# Mutating a minibinder against pyridoxal phosphate homeostasis protein

The target is pyridoxal phosphate homeostasis protein from Actinomycetota.

Target sequence: MTIDAYQDVLGRIGRAAREVGRDPTEITLVAVSKGAGVPEIERLYDAGHRDFGENRAQEMLTKANRLPPDIRWHFVGPLQTNKVRGIRPLTHLLHSMDRLRLAETWLKGRGPAPPVLIQVNIGDEPQKSGFSVGEVPDAVSQTTNLGLEVEGLMAIPPRVSAPDDAAPFFARMRAIRDEISQEFPGVQALSMGMTEDFEVAITEGATAIRVGRAIFRGTSAIDG

Starting binder sequence: MSAEERALEELDAIARRFQDSDDPDEFADLRRRFKRIAREYFGGAAENFDPEDMLAILHDDRL

In silico complex, binder last:
């Protein structure tokens, strides 16, 4: 069941990429395991998958301690500063760098700071996390000047009626990335596209997609 | 704005303050205030609903 859903998602990625002349291997599938147990993660791992995402720090910590160390853990949810010490050494990429206070905290700790993506509030929704569009150039500059590696941008667009209606937000993210990369060439990644709209995001230039329910559908969060 | 809408705005403000707190006394106070408001306006399950849950809702990741 989980492996069939995973293979279906891989097929959908491949078709979406080829429709726009992209190599499917340039798109990272982050399998978001929120609500999934260790056995479901192990099935994907045994199939060769290595990029998993979590949106809660304690869940990532618990799962990382029980799973193979060559999993690339992506943190994709809101992050309290007091949780940084626990998960920073386990994190391959932080997608949700949404404020300078977090950047200052992320720098602190053992070993080099893992790379980050700047989270953009692409819909300008006051209740949402992320830097406003106008703030993004300064956010990239200040985060880089602190000594962090900024690899790209991340967005969660506003809710829309149909997947294609998210396309303008994804296109805007691509345009912002293209502009910023002129000064900051390392800013290349676009983490955008989730269960309902990742094909649209691929069409618009996503380099990472964050898919949970389409892979772990029907699974319980309870393991054991 | 309704009393429930004001309560949600207050819960959001507390949750955002909570995410950057590193003072144990402030942390405990924010958690107590959060739980009180949530229980008063949203019912009995509110004692198990903490500020981290509110931050996750506001993130709206639709994964």
């Amino acid at each position: 069941m989980t492996i069939d859903a995973y293979q279906d998602v891989l097929g959908r990625i491949g078709r979406a990429a080829r429709e726009v002349g992209r190599d499917p291997t340039e798109i990272t599938l982050v399998a978001v395991s929120k609500g999934a147990g260790v056995p479901e993660i192990e099935r994907l791992y045994d199939a060769g998958h290595r990029d998993f995402g979590e949106n809660r720090a304690q869940e990532m910590l618990t799962k990382a301690n029980r799973l193979p160390p060559d999993i690339r853990w992506h943190f994709v949810g809101p992050l309290q500063t007091n949780k940084v010490r626990g998960i920073r050494p386990l994190t391959h990429l932080l997608h949700s760098m949404d404020r300078l206070r977090l950047a200052e905290t992320w720098l602190k700790g053992r070993g080099p700071a893992p790379p980050v993506l700047i989270q953009v509030n692409i819909g300008d929704e006051p209740q949402k996390s992320g830097f406003s569009v106008g703030e993004v150039p300064d956010a990239v500059s200040q985060t880089t000047n602190l000594g962090l590696e900024v690899e790209g941008l991340m967005a969660i667009p506003p809710r829309v009626s149909a997947p294609d209606d998210a396309a303008p937000f994804f296109a805007r993210m691509r345009a912002i990335r293209d502009e910023i990369s002129q000064e900051f060439p390392g800013v290349q990644a676009l983490s955008m596209g989730m269960t309902e709209d990742f094909e649209v995001a691929i069409t618009e230039g996503a380099t990472a997609i964050r898919v949970g329910r389409a892979i772990f559908r029907g699974t319980s969060a309870i393991d054991g | 704005m309704s009393a429930e809408e004001r309560a949600l705005e207050e819960l959001d403000a507390i949750a955002r303050r909570f995410q950057d707190s590193d003072d144990p006394d402030e942390f405990a106070d924010l958690r107590r205030r959060f739980k009180r408001i949530a229980r008063e306006y949203f019912g009995g399950a509110a004692e198990n609903f903490d500020p981290e849950d509110m931050l996750a809702i506001l993130h709206d990741d639709r994964l």

All structures here are computational predictions, and all outcomes come from scoring their interfaces, not from measurement.

1. Mutating the binder with Q19F and H59W reduces predicted binding. In the starting design, Q19 hydrogen-bonds through its backbone to target T81 and R99, while H59 bonds to the backbone of target V76 and rests against G77, P78 and I156. Larger, less polar side chains may fit these sites poorly, but the mutant cannot be placed reliably, so its contacts are unknown. The starting design stays.

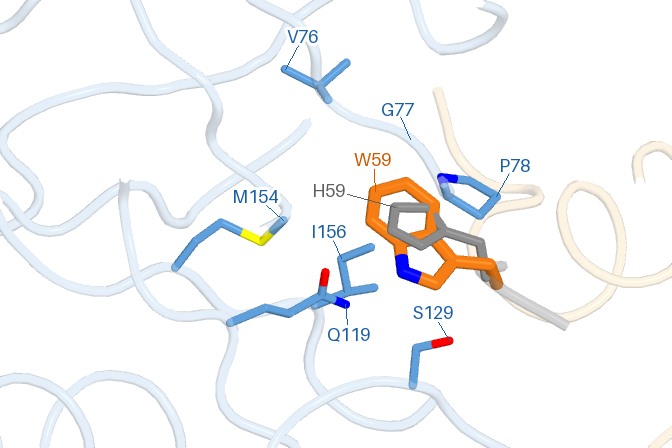
Binder mutation H59W near target V76, G77, P78 and I156, with the old side chain gray, the new one orange and target residues blue. In every panel, a dashed line is a polar contact in that particular model; the description keeps to bonds found in a majority of the models.

2. The mutant L55Y, H59R, R62Y is inferior to the starting design by the score and is set aside. The original L55 lies against target P78, and R62 hydrogen-bonds to the backbone of target P157. Tyrosine at 62 removes a positive charge near target K128 and R159, which might seem helpful, but arginine at 59 adds one back. With no dependable model of the complex, the cause remains open.

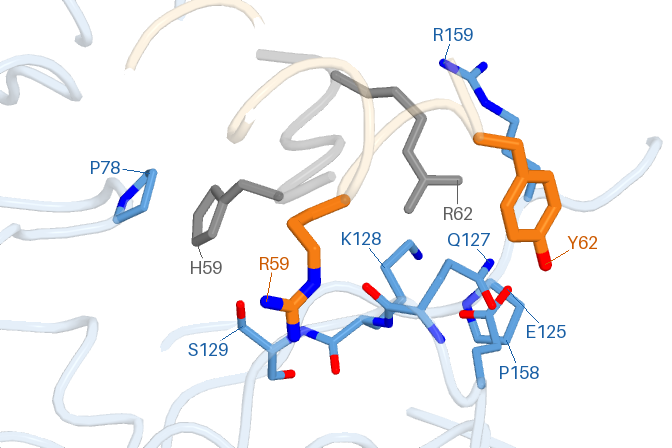
Binder mutations R62Y and H59R, laid onto the earlier design's pose, with target P78, K128, P158 and R159.

3. With F18Y and A56Y, predicted binding is improved. Binder position 18 rests on target Q80 with either ring. The clearer change is in helix 4, where A56 only grazes target R56 and P78, while Y56 packs against both. A broad aromatic face suits proline and arginine neighbours, so filling this space plausibly explains the gain, although neither mutation is tested alone. Both enter the best design so far.

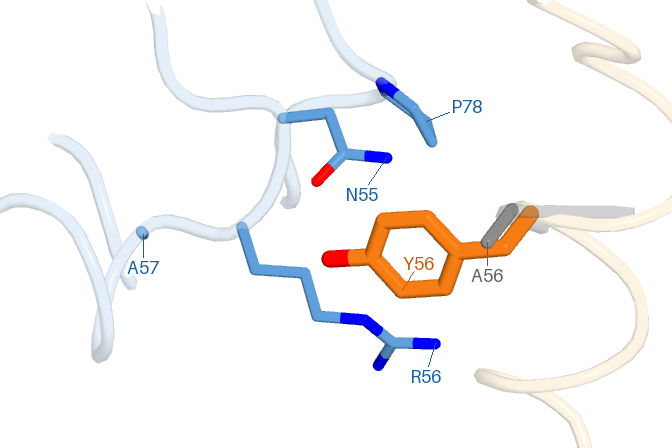
Binder mutation A56Y beside target N55, R56, A57 and P78.

4. Combining R16E, D20E and R62P greatly reduces predicted binding, and none is kept. Beforehand, binder R16 hydrogen-bonds to the backbone of target Q127, D20 forms a salt bridge with target R99, and R62 bonds to target P157 and R213. The mutant's placement is uncertain. Charge reversal at 16, a longer acid at 20 or a proline constraining the binder's tail could each disturb these links.

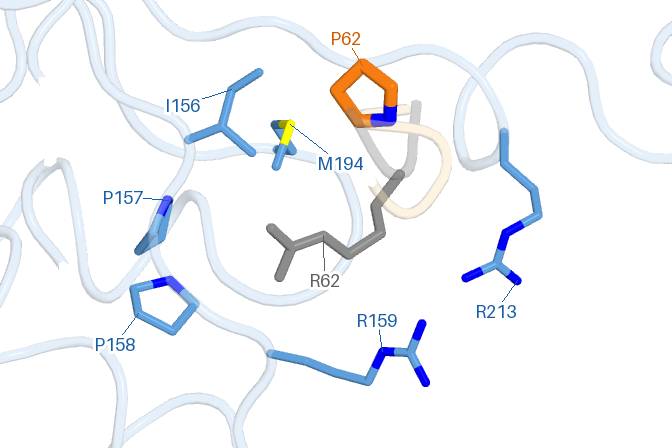
Binder mutation R62P with target P157, R159, M194 and R213.

5. The pair R16Y and D60W is far inferior by the score and is dropped. It replaces the arginine that bonds to target Q127 and the aspartate that forms salt bridges with target K128 and R159. No trustworthy arrangement emerges for the mutant, so the loss of these polar contacts cannot be separated from the difficulty of accommodating two bulky rings.

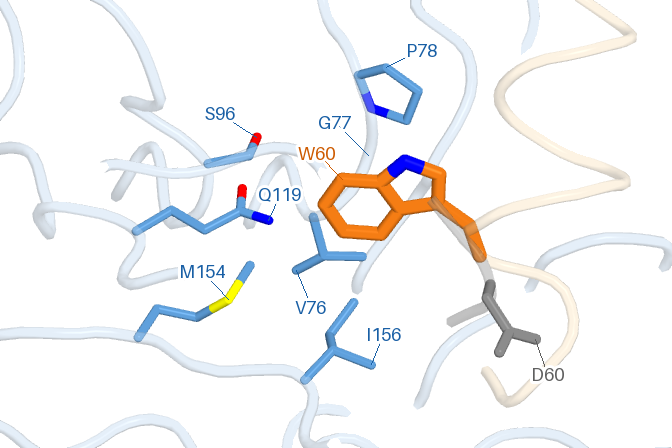
Binder mutation D60W with target V76, P78, Q119, M154 and I156.

6. For L55F with H59E, predicted binding is reduced. Binder F55 sits on target P78 much as leucine does. E59, however, retains only the contact with target I156, giving up the histidine's hydrogen bond to V76 and its packing on G77 and P78. Binder D60 also trades its salt bridges for hydrogen bonds to target K34 and N55. Glutamate seems a poor substitute for a ring in this largely nonpolar site, and the best design so far stands.

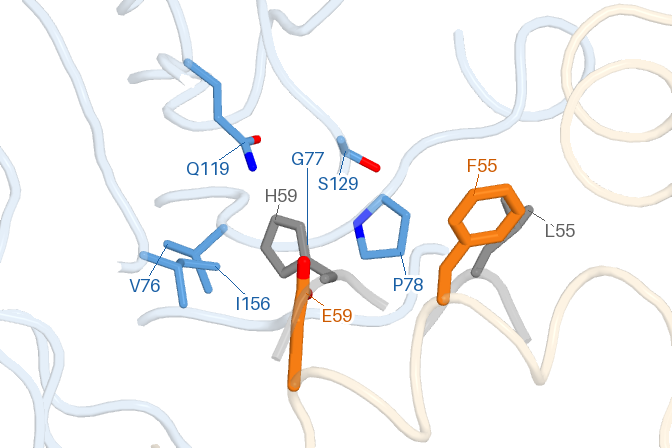
Binder mutations H59E and L55F near target V76, G77, P78 and I156, with the old binder laid onto the new pose.

7. Together, F27S, L55E and H59F give a mutant that is inferior by the score. The binder shifts: E55 leaves target P78 for K128 and S129, and F59 lies on target E125, Q127 and K128, away from the histidine's site. Position 27 remains marginal. New contacts form elsewhere, but binder Y56 loses its packing on target R56 and P78, suggesting that the new arrangement does not repay the lost hold around P78. The mutations are discarded.

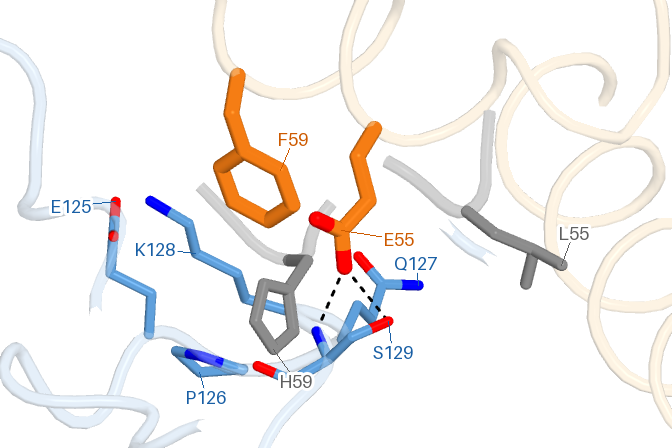
Binder mutations H59F and L55E near target E125, Q127, K128 and S129, with the old binder laid onto the new pose.

8. Introducing R16K and F27V improves predicted binding. The mutated residues' own contacts do not explain this: K16 loses the arginine's hydrogen bond and only brushes target P126 and Q127, while V27 makes no lasting contact. Elsewhere, binder S21 gains a backbone hydrogen bond to target N82, and binder D22 bonds to target T81. A smaller residue at 27 may let the nearby loop settle against the target. Both mutations are carried forward.

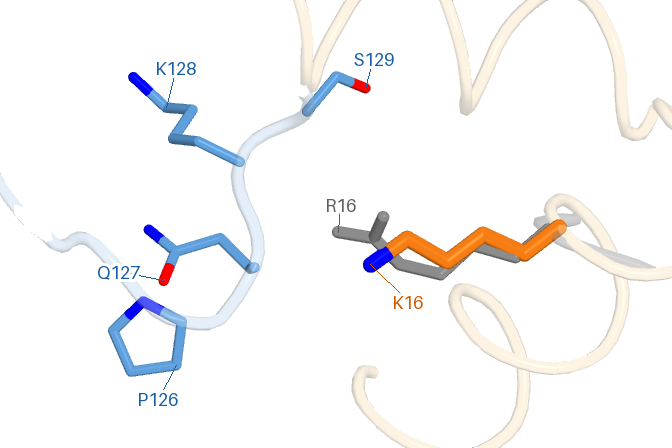
Binder mutation R16K beside target P126, Q127, K128 and S129.

9. The mutant carrying V27L and L63F is superior by the score and becomes the best design so far. L27 just reaches target N82. At the binder's C-terminus, F63 keeps the leucine's backbone hydrogen bonds and its packing on target V32, M194 and R210, and extends to N55 and V76. Binder H59 gains a bond to target Q119, although binder D22 and Y56 lose polar contacts. Fuller packing at the tail may help, but its share is not isolated.

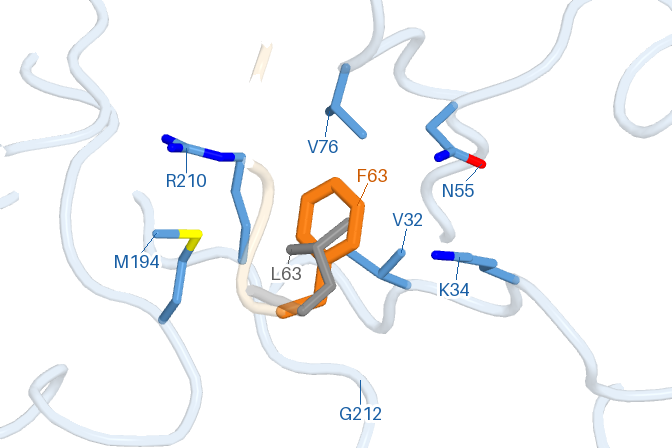
Binder mutation L63F among target V32, N55, V76, M194 and R210.

10. When Y18H and Q19W are made together, predicted binding is sharply reduced, so neither is retained. Binder Y18 and Q19 both lean on target Q80, and Q19 also ties the end of helix 1 to target T81 and R99 through backbone hydrogen bonds. Histidine offers less packing surface, and tryptophan may crowd this close approach. Both ideas are tentative, because the prediction does not settle on a reliable pose.

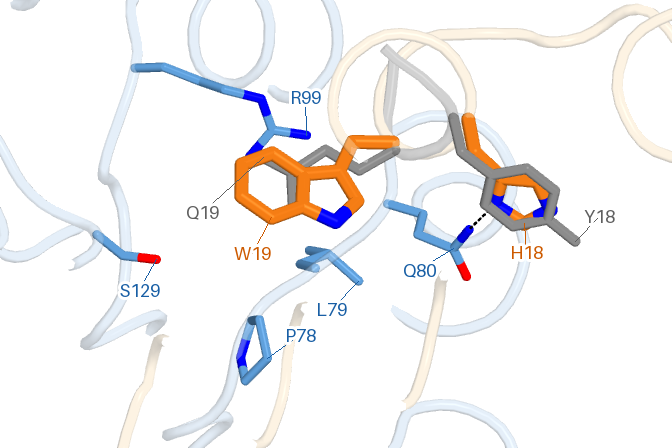
Binder mutations Q19W and Y18H with target P78, L79, Q80 and R99.

11. The combination Q19T, R62K, F63Y proves far inferior by the score. T19 preserves the backbone bonds and adds a side-chain bond to target R99, but no longer packs on Q80 or R99. K62 loses the arginine's bond to target P157 and its contact with M194. Y63 packs like phenylalanine and bonds to target V76, but loses the backbone link to G212. Several modest losses may add up, despite the conservative look of these mutations. None is kept.

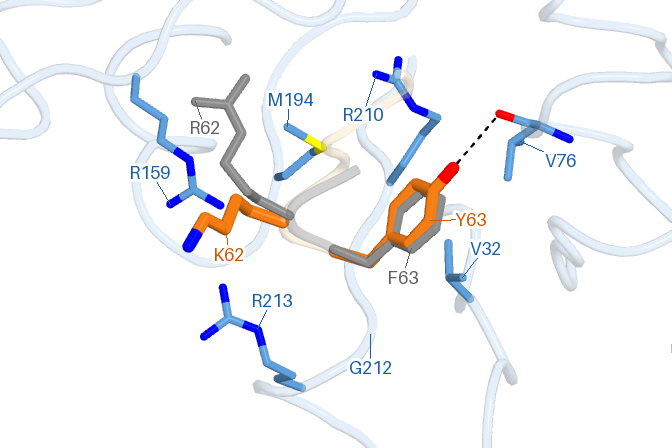
Binder mutations F63Y and R62K with target V76, R159, M194, G212 and R213.

12. With D12I, D60G and F63L, predicted binding is improved, and all three are carried forward. I12 packs against target Q127, which the aspartate hardly reaches. G60 gives up the salt bridges to target K128 and R159, and L63 retains only packing on target V32, N55 and M194. Meanwhile, binder K16 bonds to target Q127, binder E52 pairs with target R56, and binder Y56 regains a bond to the backbone of target N55. New packing and a more flexible tail may outweigh the losses; the salt bridges at 60 are dispensable in this setting.

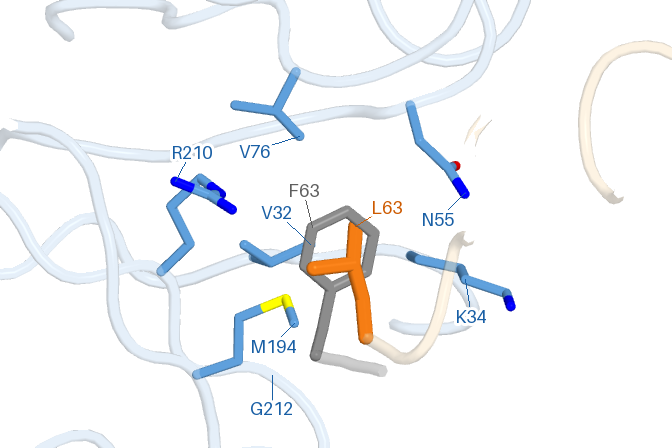
Binder mutation F63L among target V32, N55, V76, M194 and R210.

13. Adding Q19F, P24E and H59W leaves predicted binding greatly reduced. E24 stays clear of the target, while F19 keeps its backbone bonds and packs on target P78, L79 and Q80. W59 touches more of its site, including target M154, but lacks the histidine's hydrogen bonds to V76 and Q119. Its binder neighbour L58 also loses hold of target Q127 and S129. Extra bulk probably cannot replace well-placed polar contacts here, and the best design so far is unchanged.

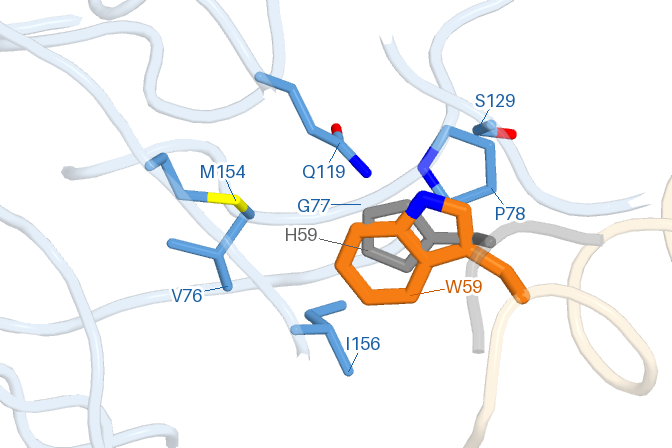
Binder mutation H59W with target V76, Q119, S129, M154 and I156.

14. The mutant I12Y, K16Y, H59V is inferior by the score and is not pursued. Both tyrosines lie against target Q127, and Y16 hydrogen-bonds to Q127 and S129, so helix 1 remains engaged. V59 touches only target I156, losing the bonds to V76 and Q119 and the packing on G77 and P78. Valine, short and unable to form side-chain hydrogen bonds, is the likeliest cause, though it is not tested alone.

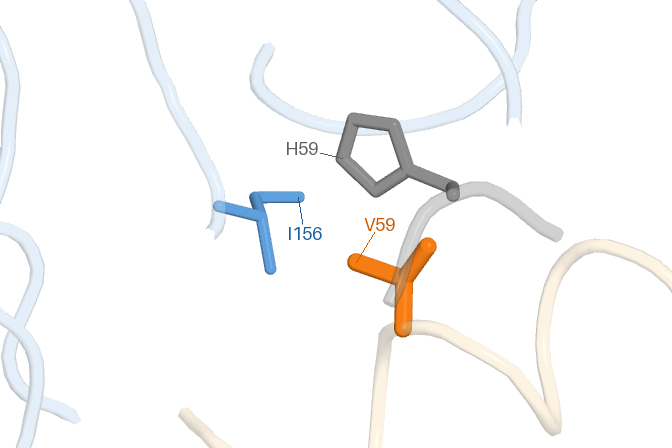
Binder mutation H59V beside target I156, with the old binder laid onto the new pose.

15. Pairing D20H with L63F reduces predicted binding, and neither is adopted. F63 recovers the broad contacts seen in mutant 9. H20 hydrogen-bonds to target R99 but loses the aspartate's salt bridge there and its packing on R101, and binder S21 releases target N82. Since L63F also appears in an improved mutant, the more probable cost is removing a negative charge beside two target arginines.

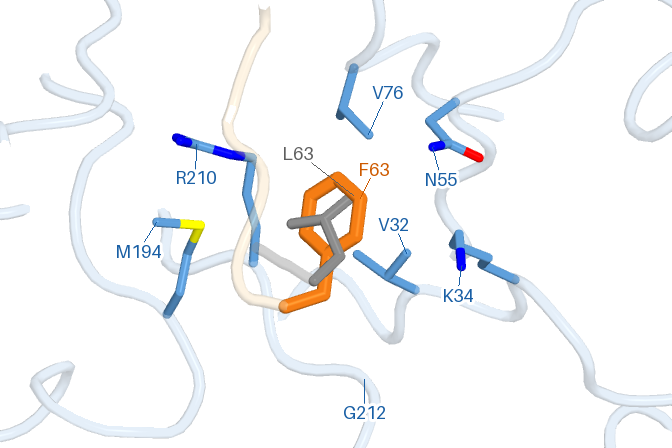
Binder mutation L63F with target V32, N55, M194, R210 and G212.

The best design overall is mutant 12, whose predicted binding is greatly improved over the start and whose interface is modelled with confidence. It differs from the starting binder by D12I, R16K, F18Y, F27L, A56Y and D60G.

Final binder sequence: MSAEERALEELIAIAKRYQDSDDPDELADLRRRFKRIAREYFGGAAENFDPEDMLYILHGDRL

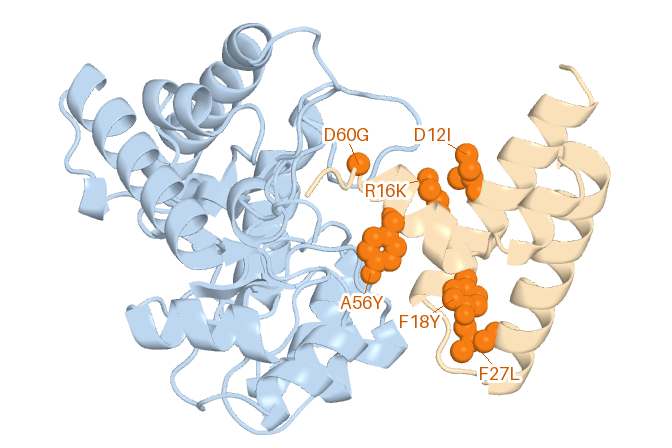
The whole final complex, with the target pale blue, the binder pale orange and side chains that differ from the start shown as orange spheres.

Against this target, the predictions favor a binder that holds on through the end of helix 1 and through helix 4 with its tail. In the first region, they favor glutamine at 19, with its backbone bonded to target T81 and R99, and aspartate at 20 facing target R99 and R101. An aromatic residue at 18 covers target Q80, while isoleucine at 12 and lysine at 16 meet target Q127.

In the second region, they favor histidine at 59, whose compact ring both packs and hydrogen-bonds, with leucine at 55 and tyrosine at 56 on target P78. In the tail, arginine at 62 reaches the backbone of target P157 despite the nearby positive charge, and position 63 accepts leucine or phenylalanine against target V32 and M194. Glycine is tolerated at 60.

The changes to avoid are replacing binder H59, Q19 or R62, removing the charge at 20, and putting a bulky ring at 60. Each is tested only alongside other mutations, so individual blame is uncertain, but every mutant containing one has reduced predicted binding.